Side-chain swaps in a nanobody against a KTSC domain-containing protein

The target is a KTSC domain-containing protein from Bacteroidota, possibly just one domain of it: MIKHLHIIFFLFLAACNSGGSNPENADRISCGHIPENFSSYHEAISVIEKSDFKYSDDVNTTRSSWIRGARFYSCSGNEGYFIIETDNGIYIHKNMPVHVWNAFKTADSFGRFYNAYIKNNYQLLLN

The starting nanobody, numbered sequentially along its chain: QVQLQESGGGLVQAGGSLRLSCAASGNTFSLYTMGWYRQAPGKEREFVAAIGRLFGTKYADSVKGRFTISRDNAKNTVYLQMNSLKPEDTAVYYCASNRGKYWGQGTQVTVSS

This is the structural model for those sequences.
């Protein structure tokens, strides 16, 4: 009875020049391939989480009693997706200018700024 | 309308563990901040734990280190793992969404000495 030795090889597969296979990036979505439309907000947030954005940023929300976190994602550097999570839930906006994001980060109140300038703007329309 | 259904309650000895589940219906459930509350007889309903979609968890001081909230967005389900249970944890446990806009029916947890 012959016992076989199992040899485990680590194969480094890269997106670039290392053999044409790219399994590390199989689930990631580059800026040119992000869908323009979504059938649900759940899908939109899931796709954005998997996407490689050229620009991304977040803000420390510990000074807010209501906001749990916020992030900005952009391919162009001029506008992008804004995701905010509150004690009620998570919301996503599309085509928000970077200057609105920068103003949000420095607002005296994240909640008042959101309600005044973001909440009813930059809507992500569903399919 | 969001419908919430708890399960996993029961009788357990002090020091034991239970895992509660809350199944939700509706496509927008996964976007809500979800939580657990509890109510002992003759007492006000109190906050236990909450979990957001992306940005972390929150716990009552009385349960920190013993209870863990988690969520499975593919199953539209929230869990409460309760370890090192004490008789003081005896209550009806309610799943809630949107800071209590929607409530489940509750599940009884009884911790015996």
């Amino acid at each position: 009875m012959i016992k076989h030795l199992h040899i485990i090889f680590f194969l480094f597969l890269a997106a670039c020049n290392s053999g044409g296979s790219n399994p590390e990036n199989a689930d990631r979505i580059s800026c040119g391939h992000i869908p323009e439309n979504f059938s649900s907000y759940h899908e939109a947030i899931s796709v954005i989480e998997k996407s490689d954005f050229k620009y991304s940023d977040d803000v420390n929300t510990t000074r807010s009693s209501w906001i749990r976190g916020a992030r900005f994602y952009s391919c162009s550097g001029n506008e992008g997706y804004f995701i905010i999570e509150t004690d009620n839930g998570i919301y996503i906006h599309k085509n928000m200018p970077v200057h609105v994001w920068n103003a949000f980060k420095t607002a005296d109140s994240f909640g008042r700024f959101y309600n005044a300038y973001i909440k009813n703007n930059y809507q992500l329309l569903l399919n | 309308q969001v419908q919430l259904q708890e399960s996993g309650g029961g009788l357990v000895q002090a020091g034991g563990s239970l895992r509660l589940s809350c199944a939700a219906s509706g496509n927008t459930f996964s976007l809500y901040t979800m939580g657990w509350y509890r109510q002992a007889p003759g007492k006000e309903r109190e906050f236990v734990a909450a979990i957001g979609r992306l940005f972390g968890t929150k716990y009552a001081d009385s349960v920190k280190g013993r209870f863990t909230i988690s969520r499975d967005n593919a199953k539209n389900t929230v869990y409460l793992q309760m370890n090192s249970l004490k008789p003081e944890d005896t209550a009806v446990y309610y799943c809630a969404s949107n800071r209590g806009k929607y409530w489940g029916q509750g599940t009884q947890v009884t911790v015996s000495s």

Every structure and binding outcome here is computed, and nothing has been measured.

1. R53G lowers predicted affinity relative to the template, the best design so far and for now the starting one. In the binder's CDR2, Arg53 forms a salt bridge with target Glu49, hydrogen-bonds to His42 and Ser46, and lies against Ile90. Glycine has no side chain to do this, which probably explains why the mutant cannot be placed reliably.

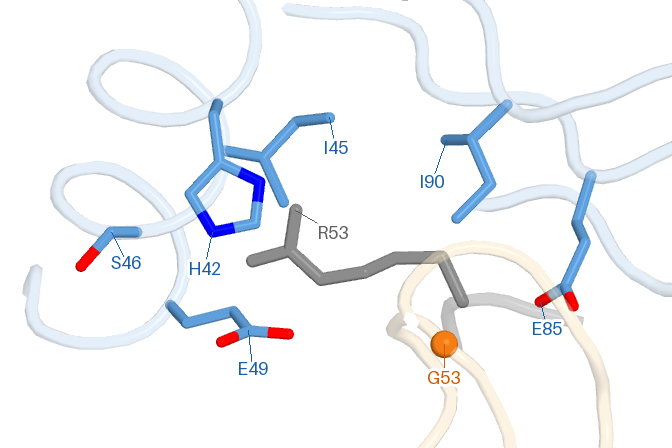
R53G among target His42, Ser46, Glu49 and Ile90, with the old side chain gray, the new residue orange and the target's residues blue. In every panel, a dashed line is a polar contact in that particular model; the text counts only contacts that most of the models share.

2. S30R is predicted to be affinity-reducing. Ser30, in CDR1, hydrogen-bonds to target His42, whereas the mutant has no dependable binding geometry. Arginine can donate hydrogen bonds too, but may be too long for a partner so close.

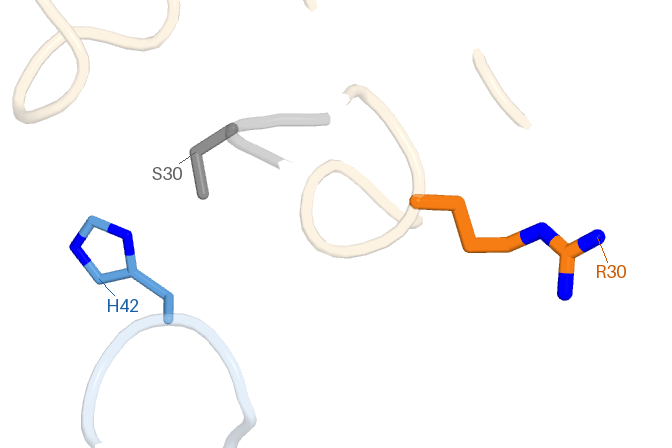
S30R beside target His42, overlaid on the template's pose.

3. Basically, T33W pushes predicted binding downward. Thr33 of CDR1 nestles against a target turn, hydrogen-bonding to the backbone of Thr86, Asn88 and Gly89. Tryptophan removes the hydroxyl and adds considerable bulk, a likely reason that no convincing complex emerges.

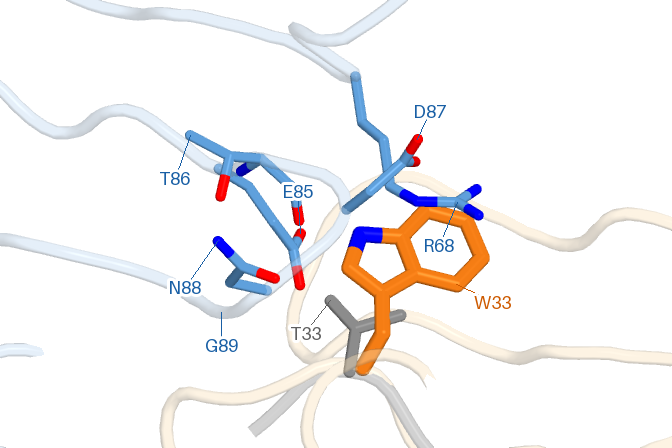
T33W overlaid on the template's pose, by target Thr86, Asp87, Asn88 and Gly89.

4. Following F55I, the modelled complex is less stable. Phe55 of CDR2 lies across target Arg68 to Arg71 and Glu85, and its backbone hydrogen-bonds to Glu85. The mutant's placement is uncertain, perhaps because branched isoleucine cannot cover that strand surface as a flat ring does.

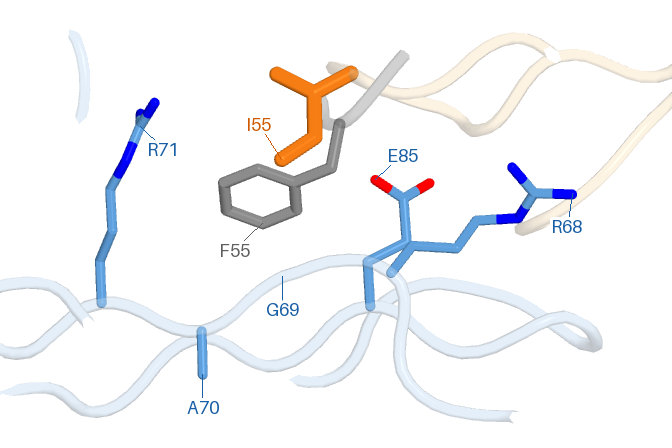
F55I overlaid on the template's pose, with target Arg68 to Arg71 and Glu85.

5. The mutant combining S30H, G56W and T57W has decreased predicted affinity. Ser30 had its hydrogen bond to target His42, while Gly56 and Thr57 in CDR2 only grazed target Arg68. The large rings yield no trustworthy pose. Crowding is plausible, but no single swap can be blamed.

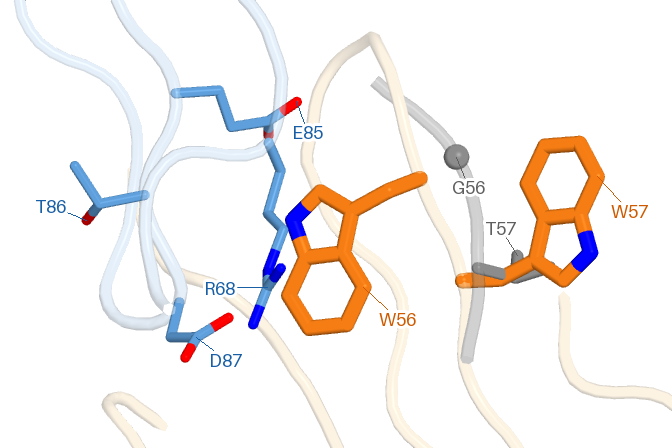
G56W and T57W near target Arg68, Glu85, Thr86 and Asp87.

6. Together, G26Y, L31R and L54Y are predicted to be affinity-enhancing, and this mutant becomes the template. In CDR1, Tyr26 rests on target His42, where glycine made no lasting contact, and Arg31 keeps leucine's contacts with target Tyr41 and Ile90. In CDR2, Tyr54 retains leucine's packing, reaches target Arg71 and adds a hydrogen bond to Glu49, as suits a ring with a polar tip.

Nearby, binder Ser30 now packs against target His42 and binder Thr33 bonds to the backbone of target Asp87, while binder Arg53 loses its bond to target Ser46. The credit belongs to the three swaps as a set.

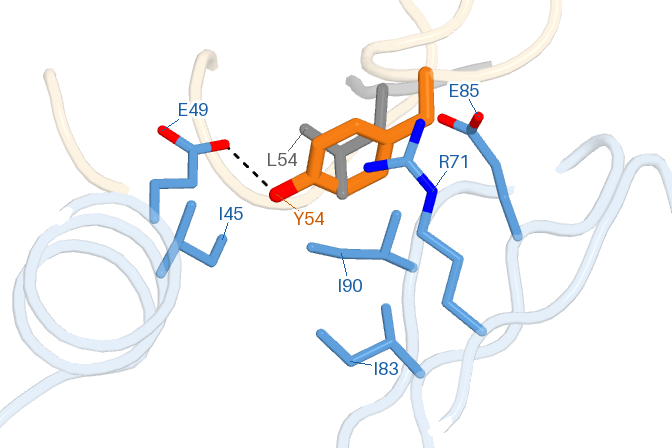
L54Y among target Glu49, Arg71, Ile83, Glu85 and Ile90.

7. Basically, N98G moves predicted binding upward, and it is carried forward. This CDR3 position only brushes target Asn88 both before and after the swap, so the contacts do not explain the gain.

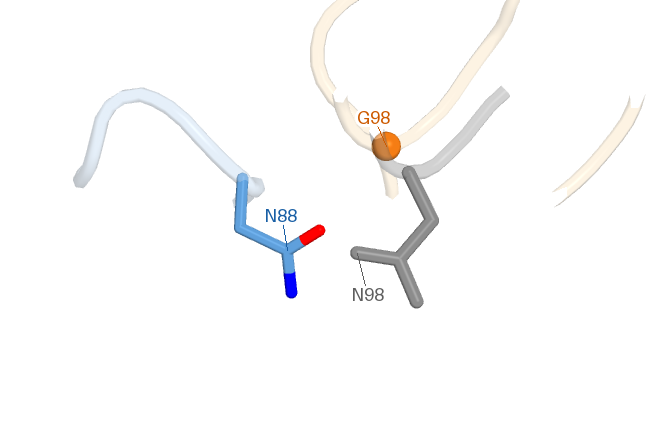
N98G next to target Asn88.

8. Following K58Q, the complex is predicted to be much less stable. In the template, Lys58 of CDR2 forms a salt bridge with target Asp87 and leans on the like-charged Arg68. Neutral glutamine leaves no well-defined pose, suggesting that the attraction to Asp87 is worth more than relief from the repulsion.

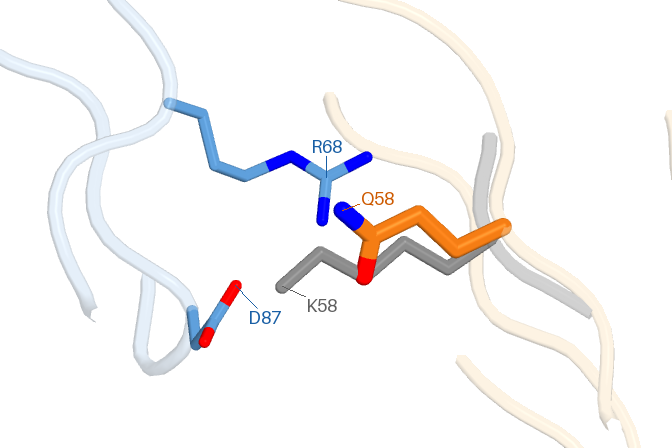
K58Q overlaid on the template's pose, with target Arg68 and Asp87.

9. With Y26W, K58R and G98Y together, predicted affinity falls sharply. The swaps replace a tyrosine that packs against and hydrogen-bonds to target His42, the lysine paired with target Asp87, and a glycine at the edge of target Asn88. Keeping the positive charge at binder position 58 does not secure a reliable pose here, though any of these larger side chains could be responsible.

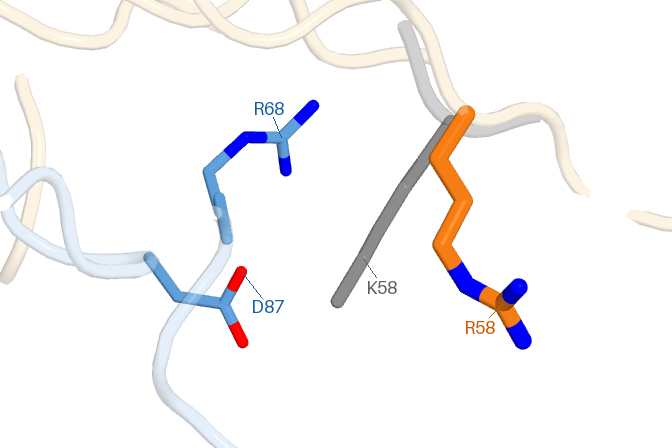
K58R overlaid on the template's pose, with target Arg68 and Asp87.

10. G52F is predicted to be affinity-enhancing and joins the template. Gly52 in CDR2 hardly reached target Arg68 and Glu85, whereas phenylalanine packs against both and against Asp87. The ring seems to fill vacant space along these charged side chains. That apparently outweighs losing two neighbors' interactions with target Arg68: the backbone hydrogen bond from Gly56 and the packing of Lys58.

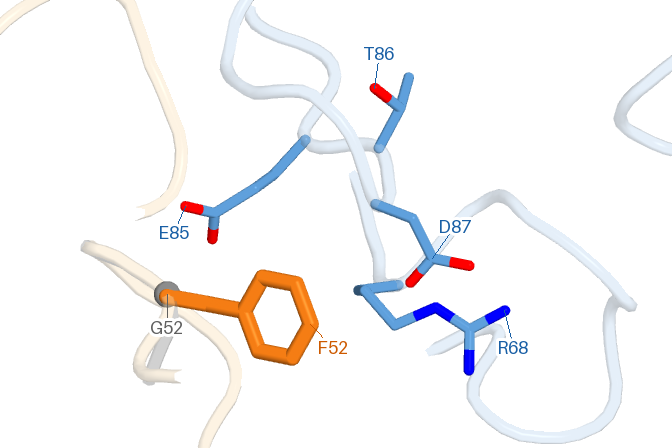
G52F among target Arg68, Glu85, Thr86 and Asp87.

11. Basically, S30F sends predicted binding downward. Phenylalanine keeps serine's packing on target His42 and reaches Ile45, but gives up the hydrogen bond, and binder Phe52 loses contact with target Asp87. Read alongside S30R, this suggests that the position prefers a small polar side chain.

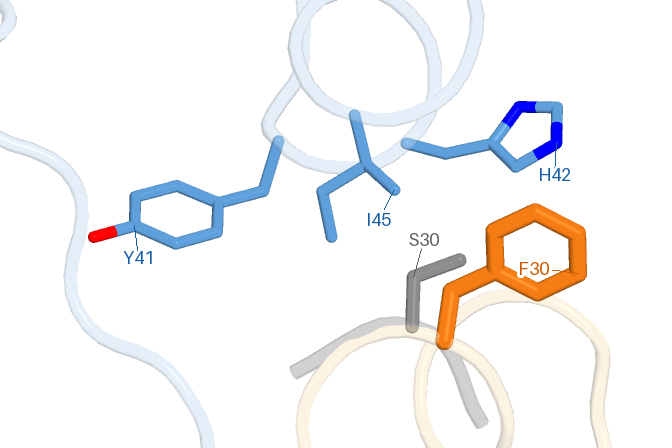
S30F near target Tyr41, His42 and Ile45.

12. Following Y32F, the modelled complex is about equally stable, and the template keeps tyrosine. Either ring at this CDR1 position makes only glancing contact with target Asn88 and Gly89, so the hydroxyl appears to contribute little.

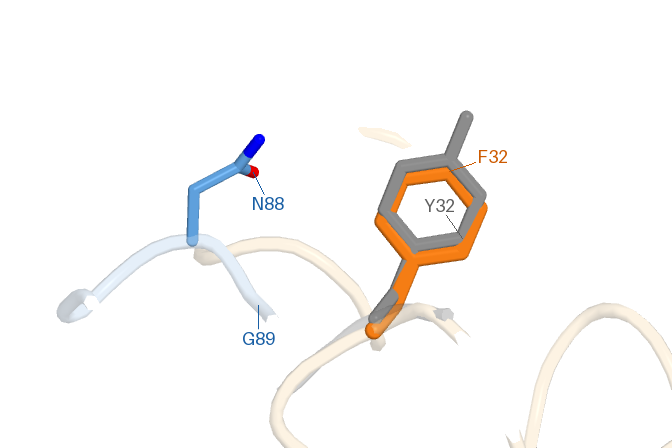
Y32F beside target Asn88 and Gly89.

13. The T33L mutant's predicted affinity is greatly decreased. Thr33 hydrogen-bonds to the target backbone from Thr86 through Gly89, but leucine loses all of this and merely skims Asp87. As with tryptophan, a larger side chain lacking a hydroxyl seems unable to settle against the turn.

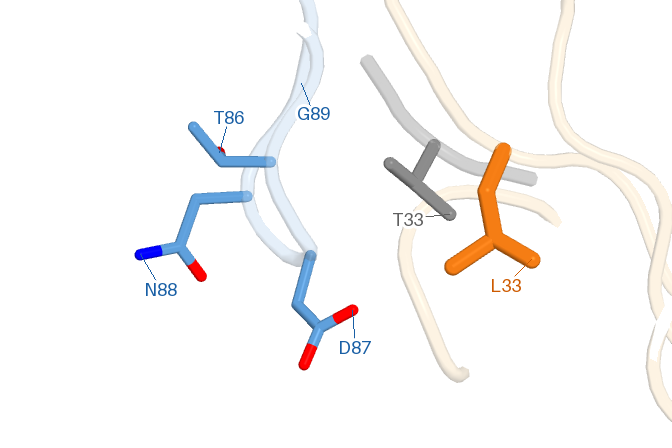
T33L at target Thr86, Asp87, Asn88 and Gly89.

14. F55T is predicted to be strongly affinity-reducing. Threonine is small and polar, and probably leaves bare much of the surface that phenylalanine covers at target Arg68 to Arg71 and Glu85. The mutant has no credible docked arrangement.

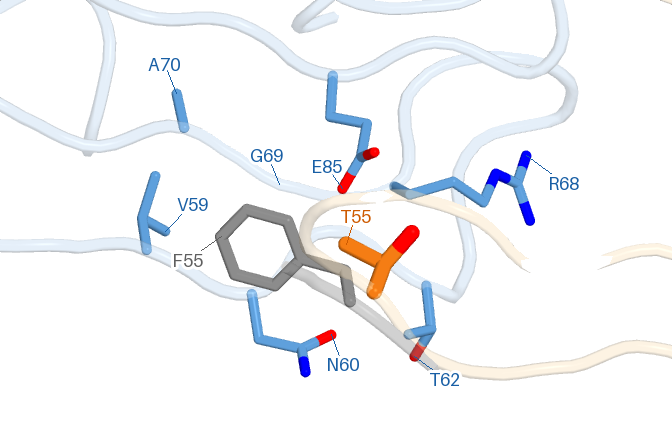
F55T overlaid on the template's pose, near target Val59, Arg68 to Ala70 and Glu85.

15. Basically, R31W drives predicted binding far downward. Tryptophan preserves arginine's packing on target Tyr41 and its backbone hydrogen bond with Ile90, and adds packing on Ile45, Ile90 and Ile92. These contacts do not account for the loss, a reminder that touching more of the target need not improve a design.

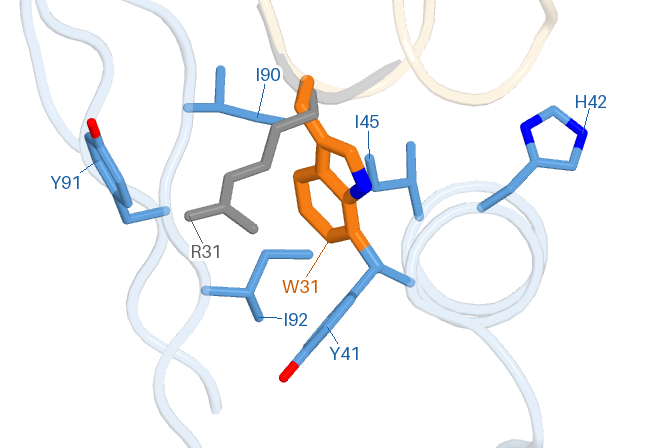
R31W among target Tyr41, Ile45, Ile90 and Ile92.

16. Following F55S, the predicted complex is far less stable and its geometry is unresolved. Serine offers even less surface than threonine to replace the ring's contact with target Arg68 to Arg71 and Glu85.

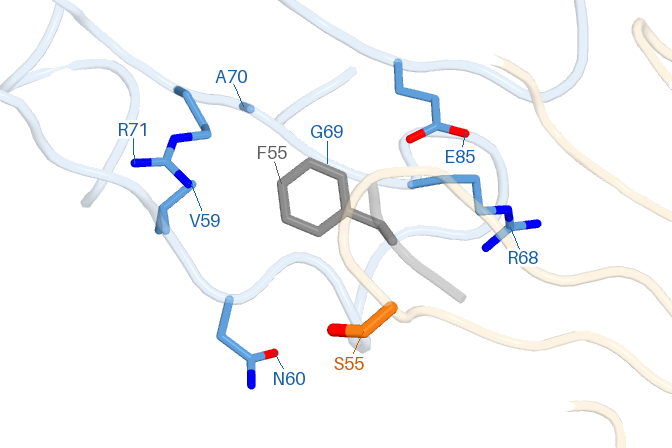
F55S with target Val59, Arg68 to Arg71 and Glu85.

17. The F55L mutant's predicted affinity drops steeply, again without a dependable pose. Leucine is hydrophobic and fairly large, yet it fails to stand in for phenylalanine over target Arg68 to Arg71. Taken with isoleucine, threonine and serine, this implies a need for the broad, flat ring.

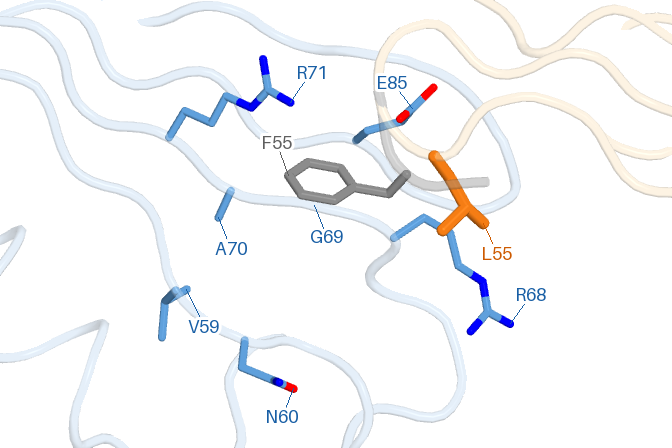
F55L with target Val59, Arg68 to Arg71 and Glu85.

The best design overall is mutant 10, carrying G26Y, L31R, G52F, L54Y and N98G. It is predicted to bind far better than the starting nanobody, with a confidently modelled interface: QVQLQESGGGLVQAGGSLRLSCAASYNTFSRYTMGWYRQAPGKEREFVAAIFRYFGTKYADSVKGRFTISRDNAKNTVYLQMNSLKPEDTAVYYCASGRGKYWGQGTQVTVSS

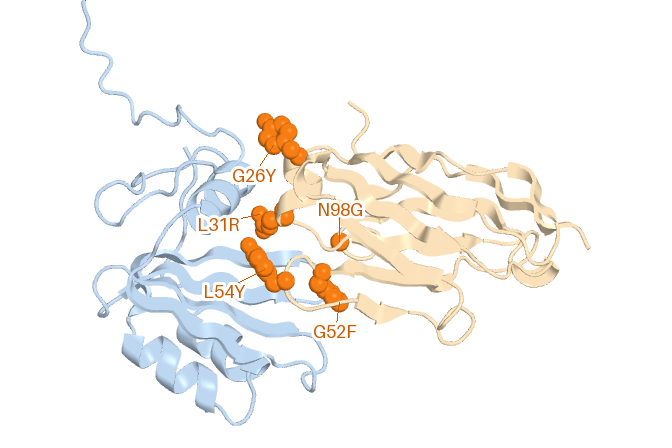
The whole final complex, with the target pale blue, the binder pale orange and side chains that differ from the start as orange spheres.

The predictions favor an aromatic CDR2 spread over the target's strands, with Phe55 across Arg68 to Arg71 and Phe52 against Arg68, Glu85 and Asp87. Binder residues 53 to 55 anchor this loop through backbone hydrogen bonds to target Glu85. Positive side chains meet the target's acids, Arg53 pairing with Glu49 and Lys58 with Asp87.

In CDR1, the predictions favor small hydroxyl side chains: Ser30 for target His42, and Thr33 for the backbone of the Thr86 to Gly89 turn. Tyr26 at target His42, Arg31 at target Tyr41 and Tyr54 at target Glu49 are supported only as a group. CDR3 contributes less contact, with Arg99 resting on target Asp87 and glycine preferred to asparagine at position 98.

The swaps to avoid, by these predictions, are bulky residues at binder positions 30 and 33, tryptophan at 31, non-aromatic replacements for Phe55, and removal of the charged side chains at 53 and 58.